User: How does a small helical binder grip a surface where hydrophobic side chains lie among charged ones and exposed backbone? The target is the damage-inducible protein DinB from Alphaproteobacteria, and the binder has 83 residues.

Target: MREYVLLMSRYNAWANRTLYEAVATLPETEITRDRRAFFGSILGTLNHGLVGDRLWLSRLTGESLAWFQGLDQVLHPDFAALRAAREALDARILAVMPTVAVEGTFVYRDSRGMMKEAPYRVIVPHIFNHQTHHRGQVHDMLSQAGLVPPPLDLLYFPREG

Starting binder: GRAVKQLRVNSLRQAAEFLRADIKKYDTPEARQLVREVDALLRRLAEHGMQLSNAELDQIAHAIKKISDRLNKAFGRKDGPGD

Co-folded model of the target and the binder:
């Protein structure tokens, strides 16, 4: 389980960098364009991915949730600031995830303030699965914008060694 | 390892403290009983947290959730799938 978490933390950082590099080649109007995605646009979907990871890290580390305003919150309406925040959060995921339990039960407050419990063996994979889900939405929107999206499958991650 | 257990103990303490604050919004004999139960869990974590087994930490996690369920039922708080 530990080796899986380390691999997925490194893959997550690589996949986000790769995806954001492709998004950065688009005009601002294409990044913000409403494409009727679940979170509207490329920008909205990337902000949701950041919200989700920051929310889970805050729960896991005990940091305040005072920043949280909703799952559709736009933390960074400016793409350059959003990209910088994604890079910083991915570095933080790499630092924090080795200290997170992989067995046992996690108790936390959901976004409504209600107490929840779930196994760590579900929460930890969920964080990475959630990112893959939303990266897939952005990957498709890159095609809609006229780009050939970069391959993001886990097996394309250039593993060192 | 020790770092993993320390973070887990801190997480349980934080969850119990949040639950305690939620219970304290009510001023009834039932709410006061729930506070006493949460305070017993907080004392156990403070005094013995790093010496507790993983199974004992799981028991505390389940106890926190059960106290929360009793609060929700007692005061009509709606629960459901969360995020």
């Amino acid at each position: 389980m530990r080796e899986y978490v380390l691999l997925m933390s490194r893959y997550n950082a690589w996949a986000n960098r790769t995806l954001y590099e492709a998004v950065a080649t688009l005009p601002e109007t294409e990044i913000t364009r409403d494409r009727r995605a679940f979170f509207g646009s490329i920008l909205g979907t990337l902000n949701h991915g950041l919200v989700g990871d920051r929310l889970w890290l805050s729960r896991l580390t005990g940091e305040s949730l005072a920043w949280f305003q909703g799952l559709d919150q736009v933390l960074h309406p400016d793409f350059a600031a959003l990209r910088a925040a994604r890079e910083a959060l991915d570095a933080r995921i790499l630092a924090v995830m080795p200290t997170v339990a992989v067995e046992g039960t996690f108790v936390y407050r959901d976004s409504r303030g209600m107490m929840k419990e779930a196994p760590y063996r579900v929460i930890v994979p969920h964080i990475f699965n959630h990112q893959t889900h939303h990266r897939g939405q952005v990957h498709d929107m890159l095609s809609q914008a006229g780009l050939v999206p970069p391959p993001l499958d886990l097996l394309y991650f250039p593993r060192e060694g | 390892g020790r770092a993993v257990k320390q973070l887990r103990v801190n997480s349980l303490r934080q969850a119990a403290e949040f639950l305690r604050a939620d219970i304290k919004k009510y001023d009834t004999p039932e709410a006061r009983q729930l506070v006493r139960e949460v305070d017993a869990l907080l004392r156990r974590l403070a005094e013995h947290g790093m010496q507790l087994s993983n199974a004992e930490l799981d028991q505390i996690a389940h106890a926190i959730k059960k106290i929360s369920d009793r609060l929700n039922k007692a005061f009509g708080r709606k629960d459901g799938p969360g995020d």

Model: It has to cover the hydrophobic patches while giving buried polar groups a partner. At the start, binder helix 1 runs past target Thr99, Leu60 and Arg109, helix 3 crosses the strands bearing target Thr105 and Met115, and the binder's tail reaches target Arg59. All structures and outcomes here are model predictions, untested by experiment.

User: Each trial changes the current lead, initially the starting binder. Suppose Ala15Leu were present, in helix 1. Would this be a poorer binder?

Model: Yes, it is predicted to be poorer. Alanine rests against target Val107 and Met115. Leucine adds target Tyr108, but binder Gln14 loses its hydrogen bond to the target backbone, and binder Ala61 and Ile64 lose their packing. The branched side chain may crowd its neighbors.

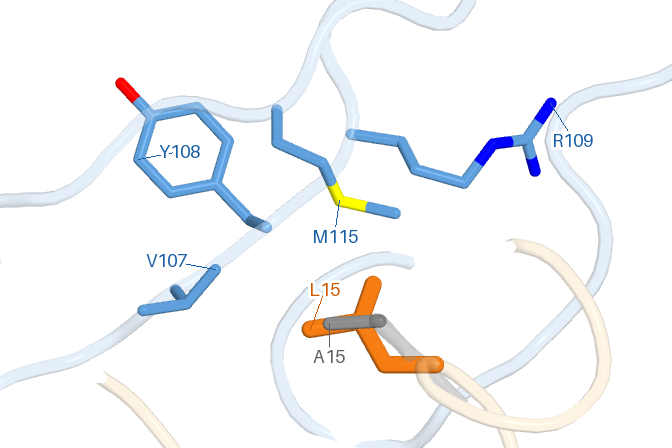
Ala15Leu beside target Val107, Tyr108 and Met115, with the old side chain gray, the new one orange and target residues blue. The close-ups each come from a single predicted structure, whose polar contacts are dashed; some don't hold up in repeat predictions, and the text doesn't count them.

User: Up, down or flat: binding after Asp58His, in helix 3?

Model: Down, by prediction. Aspartate hydrogen-bonds to the backbone of target Thr105. Histidine bonds to the side chain instead, and binder Arg8 also loses its hold on that backbone, which may explain the decline.

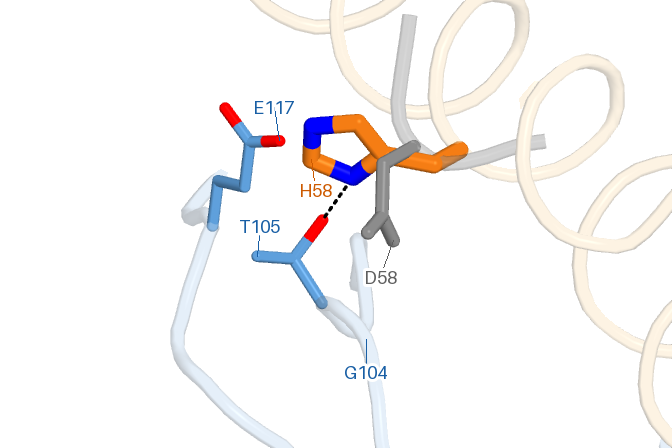
Asp58His with target Gly104, Thr105 and Glu117.

User: If we introduced Ala3Asn in helix 1 and Phe75His in helix 3, should we expect improvement?

Model: Yes, improvement is expected, and this becomes the current lead. Asn3 packs against target Thr99, which alanine only grazes, and binder Gln14 gains a hydrogen bond to the backbone of target Glu63. Position 75 has no lasting target contact either way, but neither change can be credited alone.

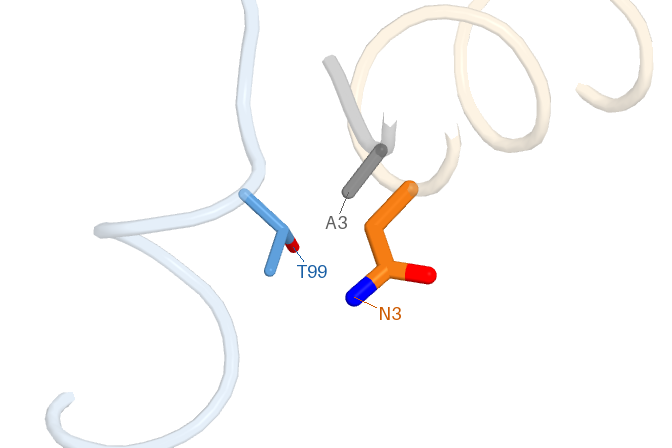
Ala3Asn next to target Thr99.

User: Are Pro81Val and Asp83Asn, in the tail, tolerated without loss of affinity?

Model: Yes, predicted affinity is about unchanged, so the current lead stays. Position 81 hardly meets the target in either form. Asn83 gives up a salt bridge to target Arg59 but bonds to it through the backbone, and escapes the like charge of target Asp110. These effects may cancel.

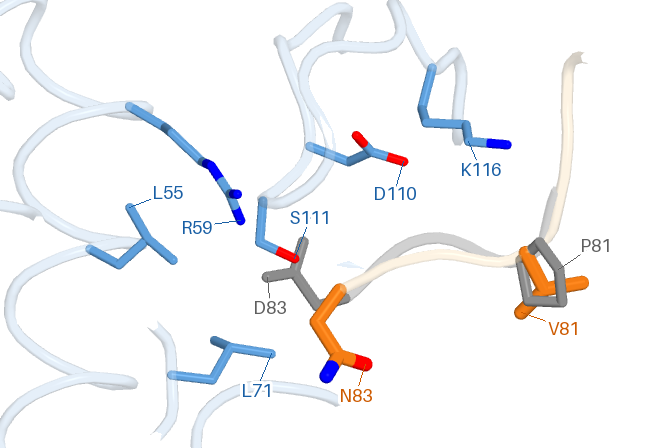
Asp83Asn and Pro81Val with target Arg59, Asp110, Ser111 and Lys116.

User: If Asp58Gln and Asp83Ala were the only differences from the current lead, would binding remain the same?

Model: Yes, about the same in the model. Unlike histidine, Gln58 keeps the bond to the backbone of target Thr105, and it adds one to the side chain. Ala83 loses the salt bridge but holds target Arg59 and Ser111 through its backbone.

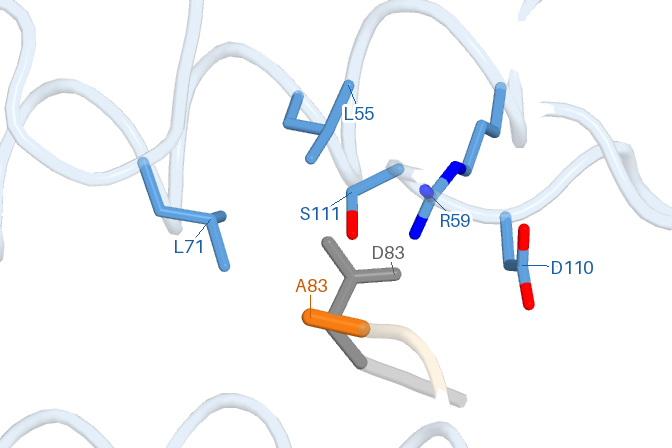
Asp83Ala with target Arg59, Leu71 and Ser111.

User: Suppose Phe18Asp in helix 1 and Gly80Glu in the tail were present. Would the binder be poorer?

Model: No, it is predicted to be about as good. Asp18 still touches target Arg109 but loses target Leu65. Salt bridges form from Glu80 to target Arg112 and from binder Asp22 to Arg109, perhaps offset by binder Gln14 losing its bonds to the target backbone.

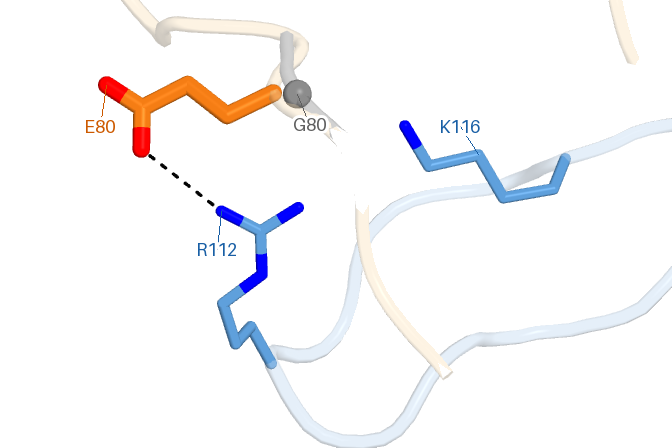
Gly80Glu near target Arg112 and Lys116.

User: Up, down or flat after Phe18Leu?

Model: Predicted binding goes up, making this the current lead. Leucine keeps the contact with target Arg109 and releases target Leu65, which binder Gln14 now packs against. Binder Ser11 gains packing on target Leu60, and binder Asp22 pairs with Arg109. Replacing the ring with a smaller hydrophobic group may let helix 1 settle better.

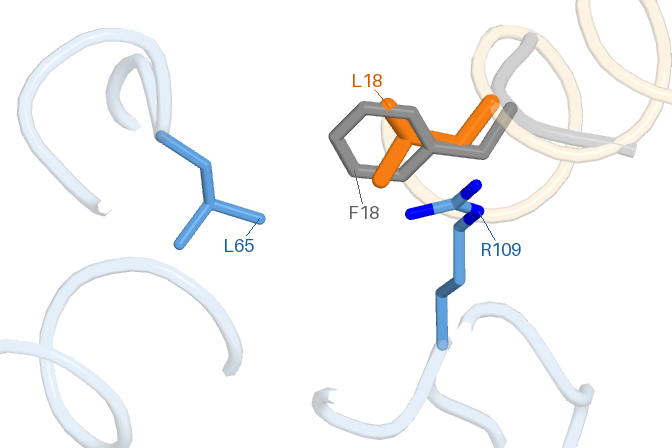
Phe18Leu with target Leu65 and Arg109.

User: If we introduced Gln14Asp in helix 1, should we expect a gain?

Model: No, expect a large decline. Glutamine hydrogen-bonds to the backbone of target Gly62 and Glu63 and lies against target Leu65, whereas aspartate merely brushes Gly62. It is probably too short, and it lacks the amide's ability to donate hydrogen bonds.

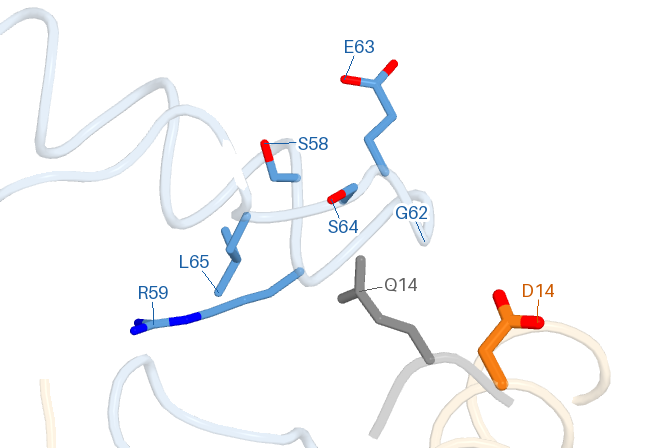
Gln14Asp beside target Gly62, Glu63 and Leu65.

User: Is Ala61Leu, in helix 3, tolerated without loss of affinity?

Model: No, predicted affinity falls sharply. Alanine nestles against target Thr105 and Val107. Leucine meets target Glu117 instead, and the whole binder shifts, pulling its Asn3 and Val4 off target Thr99. There seems to be no room for the extra bulk.

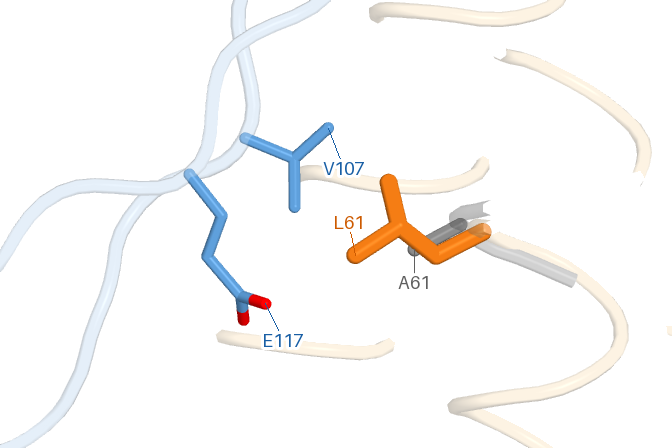
Ala61Leu with target Val107 and Glu117, the old binder overlaid on the new pose.

User: If only Ser11Met and Gln14His differed, both in helix 1, would binding remain the same?

Model: No, it is predicted to decrease. Met11 extends serine's contact with target Leu60 to Thr61, Gly62 and Phe106, but His14 makes none of glutamine's backbone bonds. That loss echoes Gln14Asp, though methionine could share the blame.

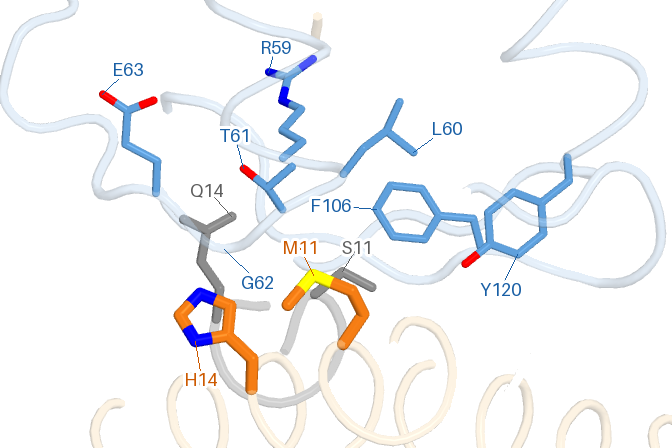
Ser11Met and Gln14His with target Leu60, Gly62, Glu63 and Phe106.

User: Suppose Leu12Ile were present, in helix 1. Would binding be poorer?

Model: No, it is modelled as about equal. Leucine only skims target Val107 and isoleucine makes no consistent contact, so little is at stake.

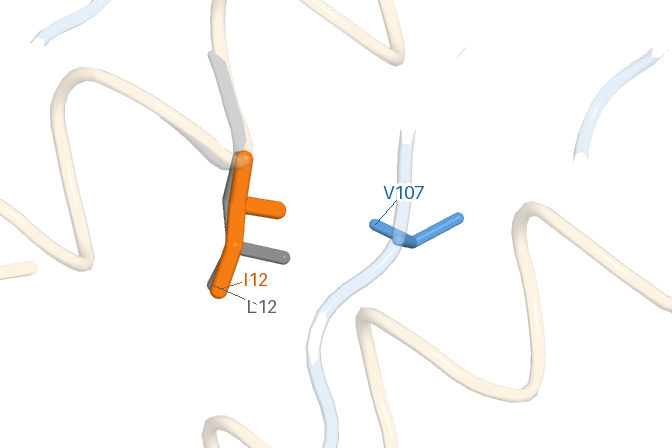
Leu12Ile near target Val107.

User: Up, down or flat after Asp22Met in helix 1 with Asp83Thr?

Model: Roughly flat, by prediction. Met22 loses the salt bridge to target Arg109, while binder Lys25 no longer sits near that like charge. Thr83 trades its salt bridge with target Arg59 for a backbone hydrogen bond. Neither bridge looks essential.

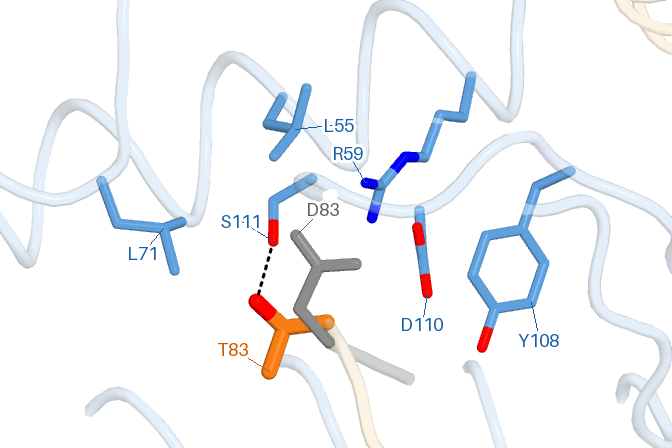
Asp83Thr with target Arg59, Asp110 and Ser111.

User: If we introduced Leu12Phe and Pro81Leu, should the binder improve?

Model: No, expect no meaningful change. Phe12 reaches target Phe106 and Val107, and Leu81 keeps proline's backbone bond to target Arg112. Binder Gln14 moves its bonding from the backbone of target Gly62 and Glu63 to that of Ser58. The added packing brings no evident net gain.

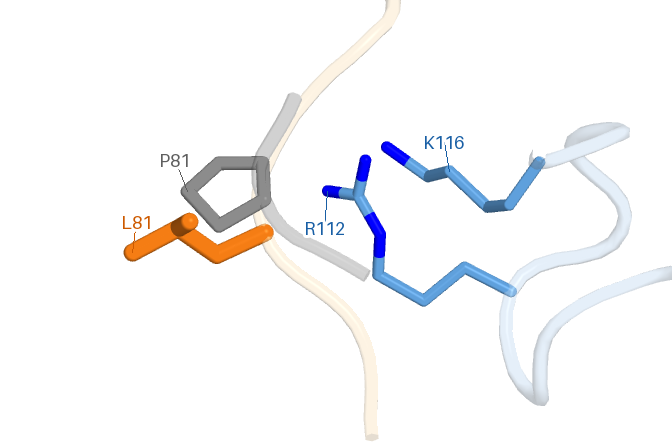
Pro81Leu with target Arg112 and Lys116.

User: Is Ala15Met tolerated without loss of affinity?

Model: Yes, computed affinity is about unchanged. Methionine keeps alanine's contact with target Val107 and adds Arg59, Tyr108 and Arg109. Its flexible, unbranched chain may fit where leucine fares worse, although the current lead has changed since that trial.

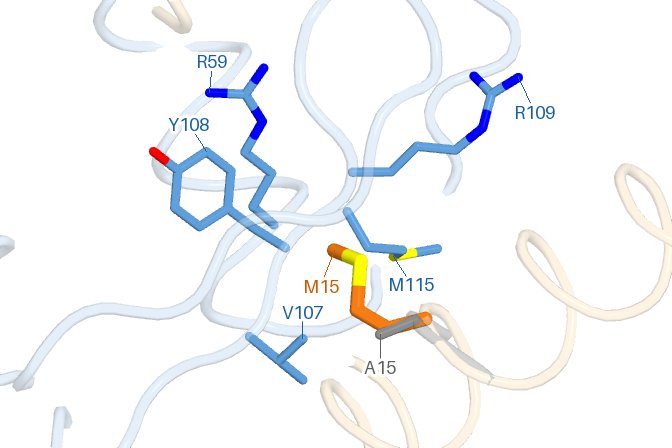
Ala15Met among target Arg59, Val107, Tyr108 and Arg109.

User: If Leu18Val and Lys65Glu, in helices 1 and 3, were the only differences, would binding remain the same?

Model: No, a large decrease is predicted. Lys65 lies along target Met115, Lys116 and Glu117. Glutamate loses Met115 and puts a negative charge beside Glu117, so repulsion is plausible. Val18 keeps target Arg109 and adds Met115, but binder Ser11, Gln14 and Ala15 lose packing, so either change could contribute.

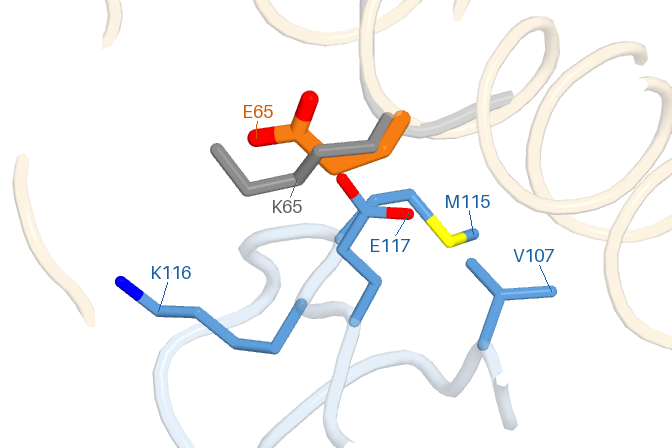
Lys65Glu with target Met115, Lys116 and Glu117.

User: Suppose Arg8Trp in helix 1 and Lys78Tyr in the tail were present. Would the binder be poorer?

Model: Yes, much poorer in the model. Trp8 retains arginine's contacts with target Tyr120 and the Thr105 backbone, but exchanges target Ala101 for Gly104, while binder Asn3, Leu7 and Ser11 lose packing. Position 78 stays marginal to the interface. The rigid tryptophan may unseat helix 1, though it is not tried alone.

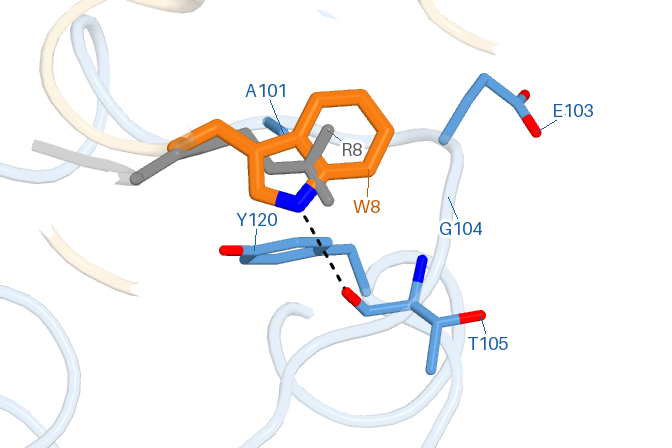
Arg8Trp with target Ala101, Gly104, Thr105 and Tyr120.

User: Up, down or flat after Ala61Glu?

Model: Far down, by prediction. Glutamate adds hydrogen bonds to target Thr105 and the backbone of Phe106 and Val107, yet brings its charge near target Glu117. Binder Arg8 loses its contacts with target Ala101, Thr105 and Tyr120. As with leucine, size is a likely problem, here compounded by charge.

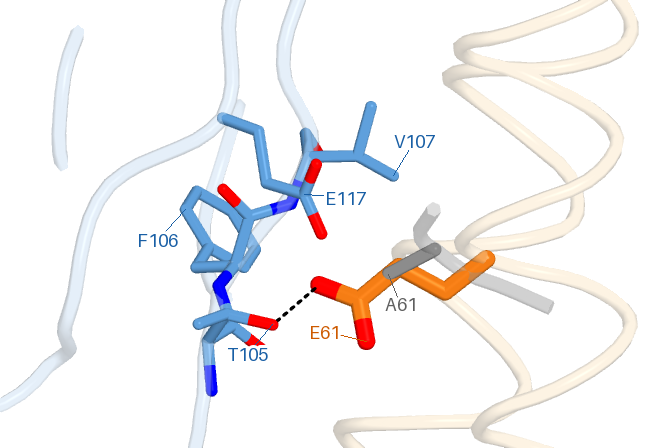
Ala61Glu with target Thr105, Phe106, Val107 and Glu117.

User: If we introduced Asp79Tyr and Asp83Asn in the tail, should we expect improvement?

Model: No, expect little change. Tyr79 gives up a salt bridge with target Lys116, keeps target Met114 and adds packing against Arg112. Asn83 again replaces its salt bridge with backbone bonding. The tail seems able to rearrange at little cost.

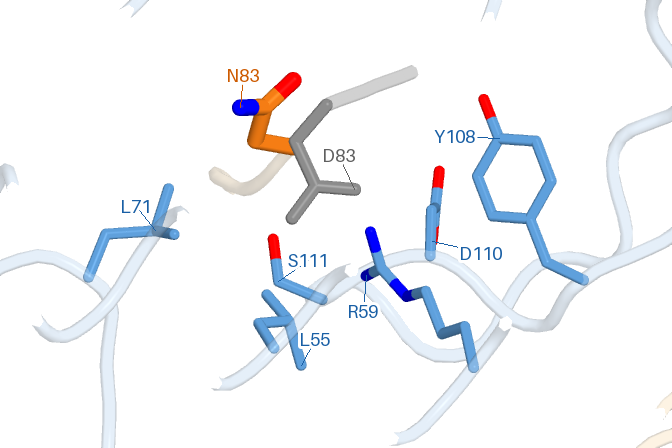
Asp83Asn with target Arg59, Leu71 and Ser111.

User: Which design is best overall, and what does this target want?

Model: The best carries Ala3Asn, Phe18Leu and Phe75His. It is predicted to bind far better than the start, with a confidently modelled interface.

Final binder: GRNVKQLRVNSLRQAAELLRADIKKYDTPEARQLVREVDALLRRLAEHGMQLSNAELDQIAHAIKKISDRLNKAHGRKDGPGD

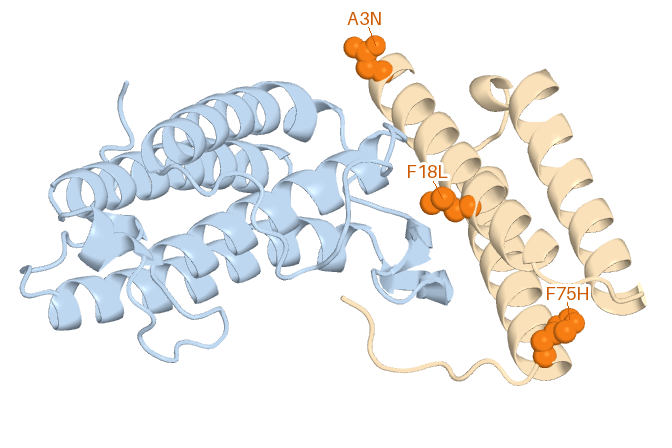
The final complex, target pale blue and binder pale orange, with side chains that differ from the start as orange spheres.

The predictions favor a closely seated helix 1. Binder Asn3, Val4 and Leu7 cover target Thr99, Arg8 holds the target's Thr105 backbone, and Gln14 offers a long, neutral amide to the backbone of target Gly62 and Glu63. Leucine is preferred to phenylalanine at binder position 18, against target Arg109. At position 15, alanine or methionine suits.

In helix 3, they favor a tiny side chain at 61, an aspartate or glutamine at 58 that reaches the target's Thr105 backbone, and keeping Lys65 beside target Glu117. Binder position 12 and the tail positions 79, 80, 81 and 83 accept the changes tried, mostly in pairs, without gain.

They disfavor bulk at 61, leucine at 15, histidine at 58 and the loss of glutamine at 14. Tryptophan at 8 and glutamate at 65 are suspect too, on evidence from paired changes. Extra contacts at one position appear to be worth little when they unseat the surrounding residues.